TsaE is a bacterial protein that helps make threonylcarbamoyladenosine, a modified nucleoside of tRNA. The site addressed here consisted of an exposed strand, the loop leading into it and a neighbouring helical patch.

Target sequence: MPSFISQSSRETTKLGESLAHDFVGGEVLALIGDLGAGKTCLSQGIAKGLGIKKIISSPTFVVMKVYNLKDKPGIKKFCHIDAYRLNSAEDLVAIGALDYLNRADTVTVVEWAEKIKDIWPKDTILIDIKHQTENSRKINIKKGKIKKG

Starting minibinder, 70 residues: SEAEALRRELRRQAEAIRAEVQEMVDREIPPDLDAEFVVPLRVGNVSLVNRIRLTGGRLRSTVSLRRNPQ

Co-folded model of the target and the binder:
Amino acid sequence: MPSFISQSSRETTKLGESLAHDFVGGEVLALIGDLGAGKTCLSQGIAKGLGIKKIISSPTFVVMKVYNLKDKPGIKKFCHIDAYRLNSAEDLVAIGALDYLNRADTVTVVEWAEKIKDIWPKDTILIDIKHQTENSRKINIKKGKIKKG
Amino acid sequence: SEAEALRRELRRQAEAIRAEVQEMVDREIPPDLDAEFVVPLRVGNVSLVNRIRLTGGRLRSTVSLRRNPQ
């Protein structure tokens, strides 16, 4: 699976947009990285590639946002989960997240997915974003299971 | 009673959340956005989910019991 160097938040957003071009529905993307690494910029890019102009900023108590897409073949919904404040798979079940993780017409992006183990589909695309310099990031993309929470 | 106090606190929390989401929507809404915002609530031992649906520029909020994994 490829790795990328991003020199700016704009480049990170463009990477997300490019990834979304190849989606067919059912993808689950787990974004892993420290605060400020660019997970939200990547999420915005993915949403933009699916036809959503902007993920709405929200207070931290909003855990899941579900956008209904128009005119995107095979993909009816974009689900954005921020697991920062969650502690267990039961928290995800309680909010109804499993309905979206198992849908072929839905693309789901999860920020802070490493907080919760043993719930994500085995095909989950792992995207690890690490600081390389003050303004650059190393972004690694692979399929796999999340082994740590 | 304790049940009445719990209902009042749940109502208060749900309204505060709806008001904050309304403020966010008023600041940033595209006119044609169709989305749902999902907010967990906890008061005492009771866990609930507040779902705030945005359609056609209008918000609707529903509160339900947490879903079990069964």
């Amino acid at each position: 699976m490829p790795s990328f160097i991003s020199q700016s938040s704009r480049e990170t957003t463009k990477l997300g947009e490019s990834l979304a071009h190849d989606f067919v529905g059912g993808e689950v993307l787990a974004l892993i990285g420290d605060l400020g690494a660019g997970k939200t910029c990547l999420s915005q890019g993915i949403a933009k590639g699916l036809g959503i102009k902007k993920i709405i900023s929200s207070p931290t108590f909003v855990v899941m946002k579900v956008y209904n897409l128009k005119d995107k073949p095979g993909i009816k919904k974009f689900c954005h989960i921020d697991a920062y404040r969650l502690n267990s798979a039961e928290d995800l079940v309680a909010i109804g997240a499993l309905d979206y993780l198992n849908r072929a017409d839905t693309v789901t992006v999860v920020e802070w997915a490493e907080k919760i183990k043993d719930i994500w589909p085995k095909d989950t695309i792992l995207i690890d974003i690490k600081h390389q310099t003050e303004n650059s990031r190393k972004i690694n993309i692979k399929k796999g299971k999340i082994k740590k929470g | 009673s304790e049940a009445e106090a719990l209902r009042r606190e749940l109502r208060r929390q749900a309204e505060a959340i709806r008001a904050e989401v309304q403020e966010m929507v008023d600041r940033e809404i595209p006119p044609d956005l169709d989305a749902e915002f999902v907010v967990p609530l906890r008061v005492g031992n009771v866990s609930l989910v507040n779902r705030i649906r945005l359609t056609g520029g209008r918000l609707r909020s529903t509160v339900s019991l947490r879903r079990n994994p069964q």

At the start, the binder's first strand and the loop before it paired backbone to backbone with target V63, M64, V66 and N68. Its helix lay along the target loop from K54 to F61, while its second strand and tail reached target A94 and I95. All structures and outcomes described here were computed, and none comes from a measurement. Each step edited the parent sequence, meaning the best design up to that point.

Step 1 made P40K/R53P. Binder P40, in the first strand, rested on target V63, and R53, in the second, grazed target N68. When introduced into this binder, the pair was predicted to impair binding, and it was dropped. K40 added a backbone hydrogen bond to target F61 and a salt bridge to D91, but other contacts with target F61, N68 and A94 were lost. Proline may have disturbed the second strand, although neither edit was tested alone.

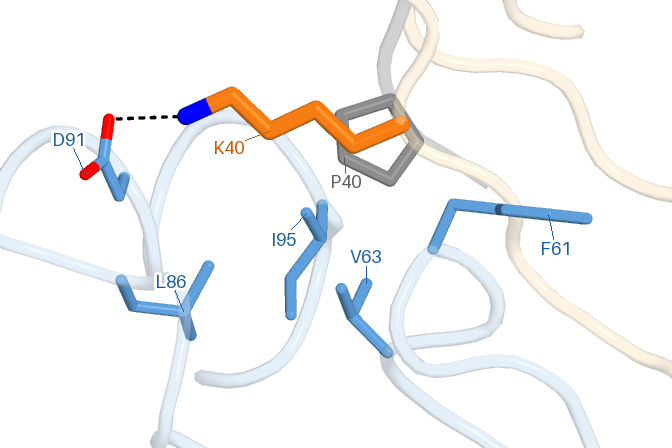
P40K near target F61, V63 and D91, with the old side chain gray, the new one orange and target residues blue. Each close-up shows one of several predicted models, with close polar atoms joined by dashes; the text goes by what most predictions agree on, which may be fewer bonds.

Step 2 made A35M in the first strand, where alanine touched only target Y67. The variant's predicted engagement with the target intensified, and it became the parent sequence. Methionine reached target I56 and K65 as well as Y67, so its long, flexible side chain probably filled space that alanine had left empty.

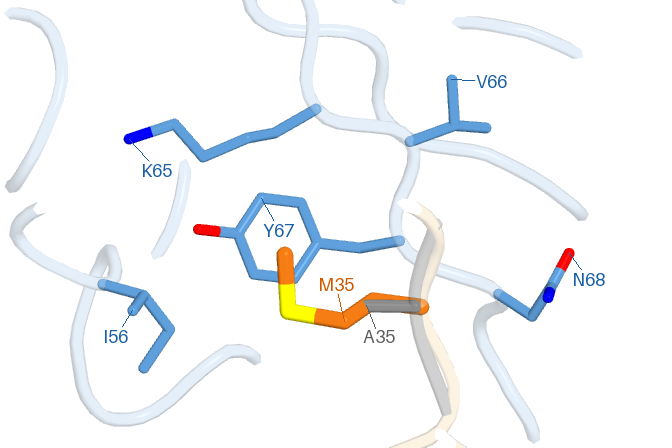
A35M among target I56, K65 and Y67.

Step 3 made N68P in the binder's tail, where asparagine only brushed target V93. Modelled in complex with the target, the variant seemed no different as a binder and was not kept. Proline made the same marginal contact, suggesting that this position contributed little.

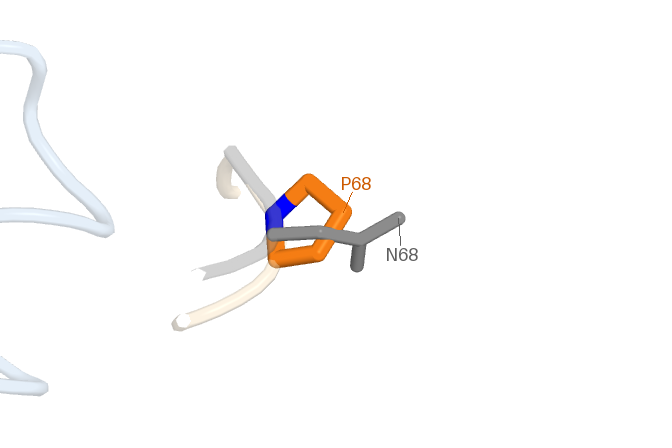
N68P, with no target residue close enough to be drawn.

Step 4 made E28D/E36R. Binder E28, in the helix, formed a salt bridge with target K54, and E36 paired its backbone with target V66. Together the edits were predicted to impair binding severely, and both were discarded. The variant could not be placed reliably on the target, leaving no contacts to interpret. Aspartate may have been too short for the salt bridge, or the charge reversal may have unsettled the strand.

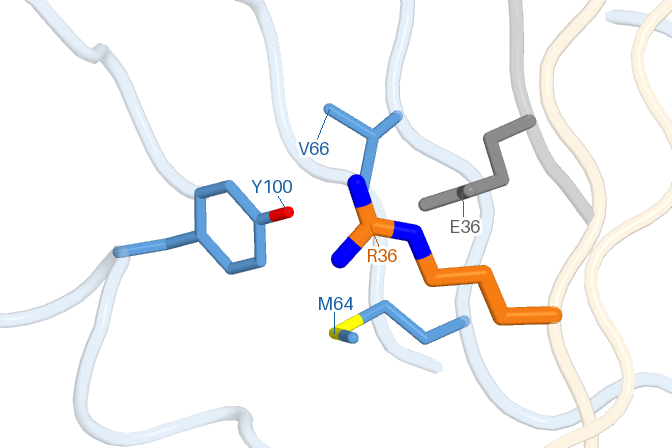
E36R near target M64, V66 and Y100, with the variant laid onto the earlier design's pose.

Step 5 made F37L/R67P. Binder F37, in the first strand, lay against target I56, V62 and K65, while R67 in the tail hydrogen-bonded to target A94 and formed a salt bridge with D99. Computed engagement remained about steady, so the parent sequence stood. Leucine lost target I56, and proline kept only a faint touch on A94. The contacts did not explain why these losses were tolerated.

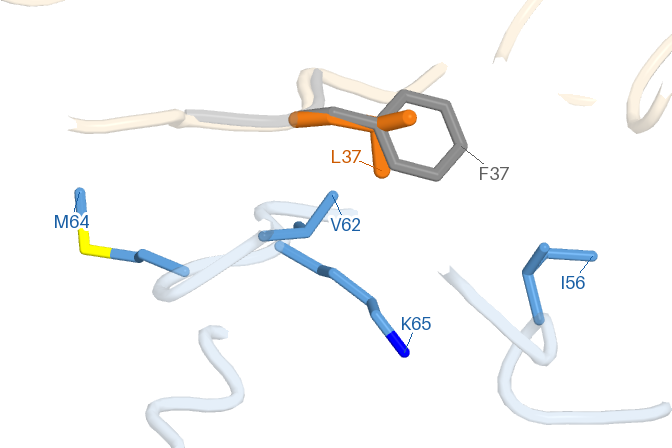
F37L beside target I56, V62 and K65.

Step 6 made M35L/E36F. Binder M35 touched target I56, K65 and Y67, and E36 paired with target V66. The modelled variant appeared to be a weaker binder and was set aside. Its strand slipped by two residues: F36 now paired with target V63 and M64, and D34 with target V66. L35 retained only target K65, and the helix lost contacts with target F61 and S57. Phenylalanine may have encouraged the slip by settling against hydrophobic target M64 and I95.

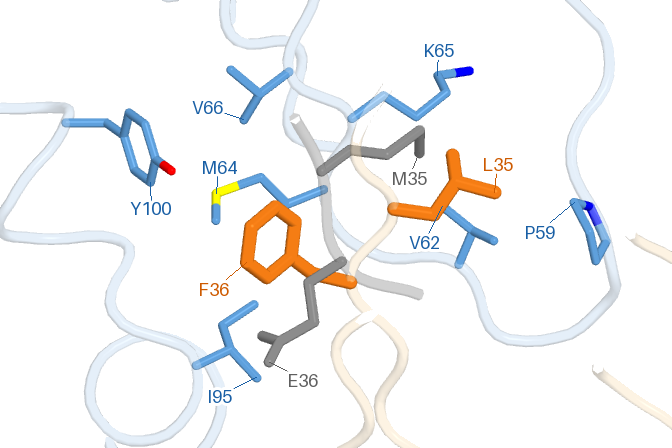
M35L/E36F near target M64, K65, V66 and I95, with the old binder laid onto the new pose.

Step 7 made I17V/R51L. Binder I17, in the helix, leaned on target F61, and R51, in the second strand, hydrogen-bonded to the backbone of target I95. In this binder the edits were expected to impair binding, and they were not retained. Valine still reached target F61, but L51 had no lasting contact and binder F37 lost target I56. Either the smaller helix side chain or the missing hydrogen bond could have been responsible.

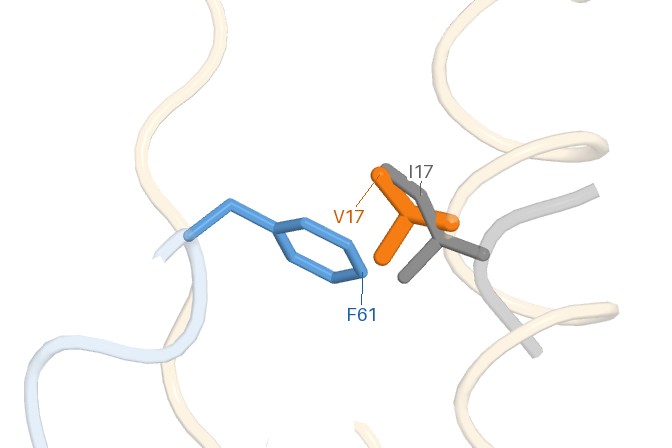
I17V beside target F61.

Step 8 made E28L/R53Y, replacing the binder's salt bridge partner for target K54 and an arginine that skimmed target N68. Predicted engagement faded, and the parent sequence was unchanged. Neither new residue held a stable contact, and packing on target I56 and S57 thinned despite gains at I95 and Y100. Losing the charge pair was a plausible cause, though the tyrosine could not be excluded.

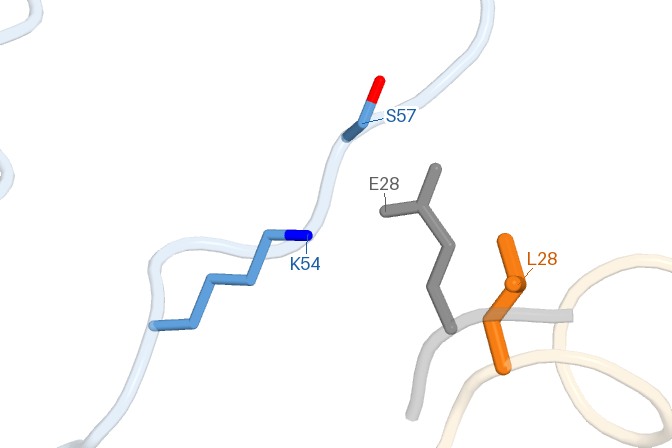
E28L near target K54 and S57.

Step 9 made M24L/R66G. Binder M24, in the helix, covered target I56, S57 and S58, and R66 in the tail rested on target A94. In the modelled complex the variant seemed a stronger binder, and both edits were carried forward. Leucine kept the same three partners, while glycine largely released target A94 and binder R67 gained V93 on the target. A less flexible helix side chain or a more pliable tail might have helped.

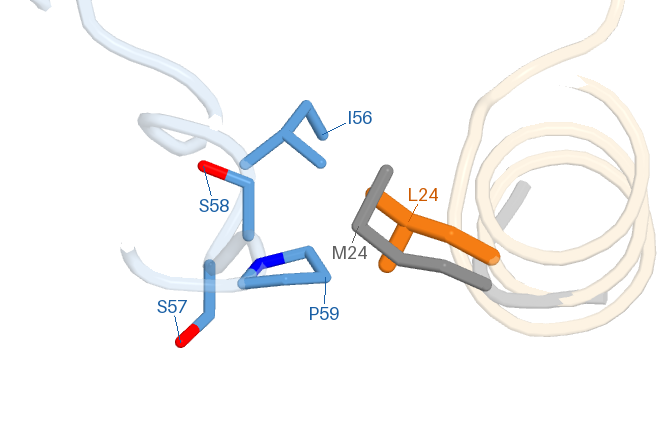
M24L against target I56, S57, S58 and P59.

Step 10 made F37L/V49I. Binder F37 contacted target I56, V62 and K65, and V49, in the second strand, touched target I95. Introducing both was predicted to impair binding, so neither was kept. I49 added target A94, but binder positions 33 and 37 both lost target I56. Since F37L had been tolerated in step 5, the cost may have come from V49I or from the changed context.

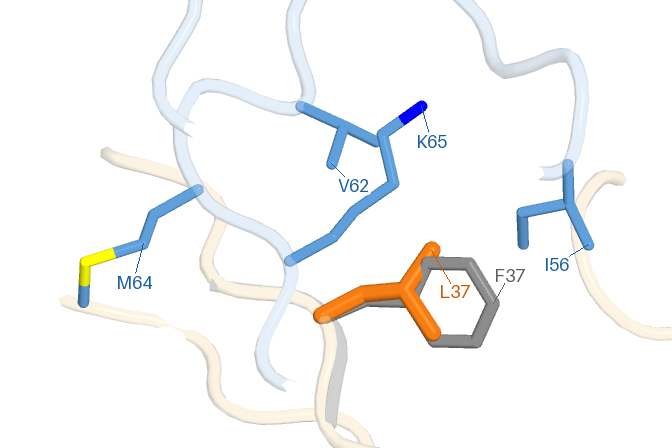
F37L among target I56, V62, M64 and K65.

Step 11 made L24E, where the binder's leucine sat against target I56, S57 and S58. The variant's engagement was predicted to fade, and leucine stayed. Glutamate exchanged target I56 for P59, while binder E28 traded its salt bridge with target K54 for hydrogen bonds to S57. A charged group was probably ill suited to this packing position, particularly one helical turn from another glutamate.

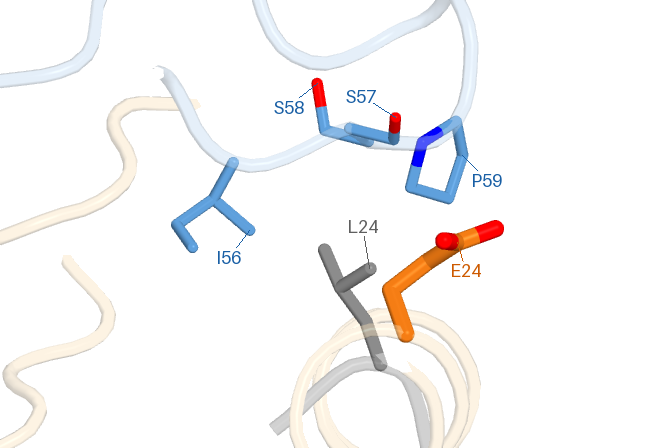
L24E beside target I56, S57, S58 and P59.

Step 12 made L10A at a helix position with no persistent target contact. Modelled with the target, the variant seemed to bind about as well as the parent sequence, which was retained. Alanine also made no contact, and although a few contacts shifted elsewhere, distance from the interface likely explained the tolerance.

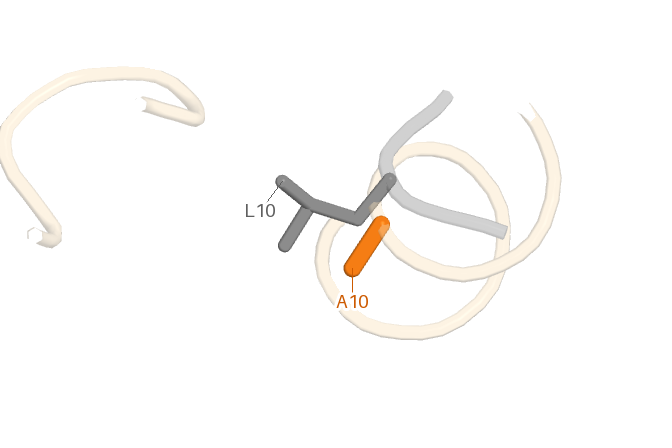
L10A, with no target residue near enough to be shown.

Step 13 made M35Y/P69I. Binder M35 nestled among target I56, K65 and Y67, and P69 in the tail touched target E90. The pair was predicted to impair binding greatly and was rejected. I69 added target V93, but neither Y35 nor binder F37 reached target K65 any longer. A rigid ring may have fitted poorly where methionine could bend, or the tail may have needed proline; the contact changes were modest for so large a drop.

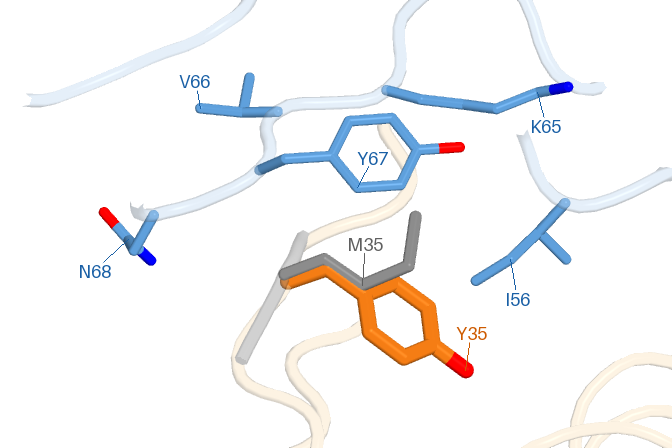
M35Y among target I56, K65 and Y67.

Step 14 made I29A/D34E in the loop after the binder's helix. I29 touched target I56, and D34 lay against target N68 and paired with its backbone. Predicted engagement intensified, making this variant the parent sequence. E34 preserved the aspartate's contacts. Binder A29 and L24 drew back from target I56, while E28 gained packing and hydrogen bonds with target S57. The helix may have settled more favorably on the target loop, though neither edit could be credited alone.

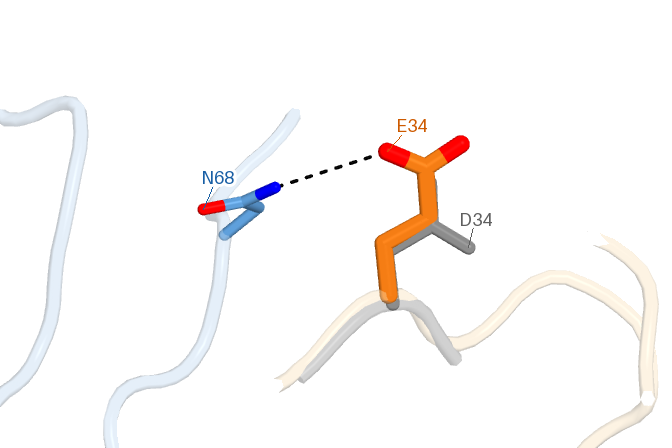
D34E beside target N68.

Step 15 made M35A/F37L. These binder residues shared target I56 and K65, with M35 also reaching Y67 and F37 reaching V62. The modelled variant looked like a weaker binder and was dropped. A35 kept only target Y67, and L37 kept target V62 and K65, so neither covered I56. Reduced hydrophobic packing was the likely reason, in agreement with step 2.

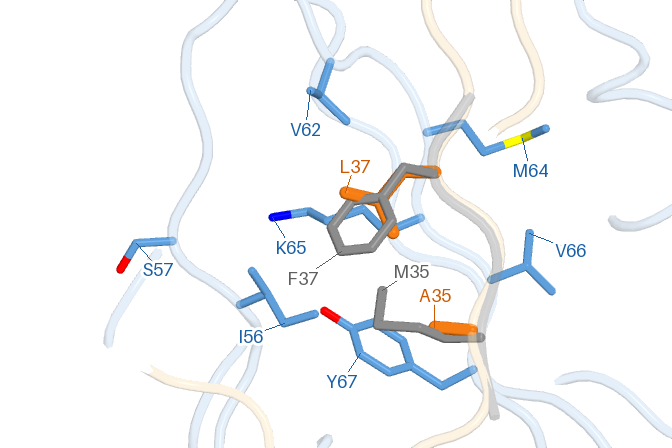
M35A/F37L near target I56, V62, K65 and Y67.

Step 16 made E36F alone, at the binder residue paired with target V66. When introduced, it was predicted to impair binding, and glutamate stayed. The two-residue slip of step 6 recurred: F36 paired with target V63 and M64, and the helix lost contacts with target F61 and S57. This edit was therefore enough to shift the modelled strand, probably because the ring favored the spot on target M64 and I95 that binder V38 had occupied.

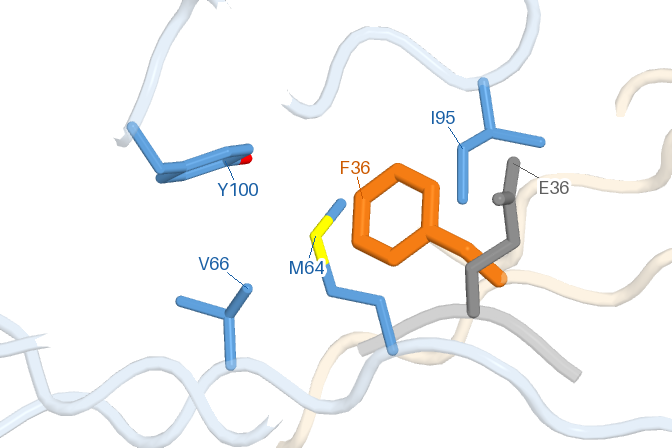
E36F near target M64, V66 and I95, with the old binder laid onto the new pose.

Step 17 made L10A/L24I in the helix. Binder L10 had no regular partner, and L24 by then touched target S57 and P59. The variant's computed engagement grew stronger, and both edits entered the parent sequence. A10 remained out of contact and I24 kept the same partners, so the contacts offered no explanation. A closer fit of isoleucine was possible, since L10A had been neutral in step 12, but L24I was never tested alone.

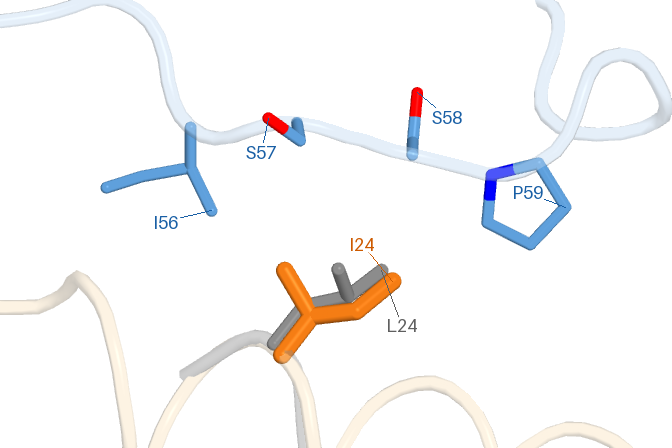
L24I near target I56, S57, S58 and P59.

Step 18 made E34M/P40F. Binder E34 held target N68 through packing and hydrogen bonds, and P40 rested on target V63 and I95. In the modelled complex the variant seemed neither stronger nor weaker, and it was not adopted. F40 added target L86, D91 and a backbone bond to F61. However, M34 lost one hydrogen bond to target N68, and binder R67 left target A94, so gains and losses may have cancelled.

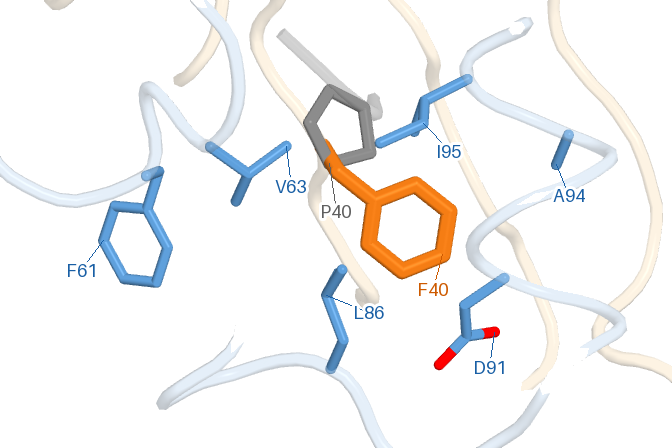
P40F among target F61, V63, L86, D91 and I95.

The best design overall came from step 17. It carried L10A/M24I/I29A/D34E/A35M/R66G relative to the start, was predicted to bind far better, and had a confidently modelled interface.

Final sequence: SEAEALRREARRQAEAIRAEVQEIVDREAPPDLEMEFVVPLRVGNVSLVNRIRLTGGRLRSTVSLGRNPQ

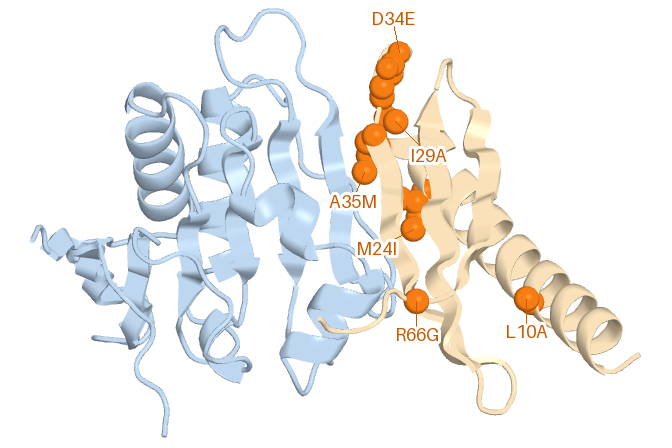
The whole final complex, with the target pale blue, the binder pale orange and the side chains that differ from the start shown as orange spheres.

The predictions favored a binder that paired with the target's exposed strand in one register: binder position 34 with target N68, 36 with V66, and 38 with V63 and M64. Over that pairing, they favored hydrophobic cover for target I56, V62, K65 and Y67. Flexible methionine at binder position 35 had the clearest support, while the case for phenylalanine at 37 was less firm. In the binder's helix, the best arrangement placed I17 on target F61, a branched hydrophobic residue at 24 against the target loop, and E28 within reach of target K54 and S57. Binder V38, P40, V49 and R51 engaged target I95, and the tail tolerated several substitutions.

The clearest things to avoid were glutamate at binder position 24 and phenylalanine at 36, which shifted the register. Variants that replaced binder E28 or R51, or put leucine or tyrosine at 35, also fared worse in the predictions, although each carried a second edit that may have shared the blame.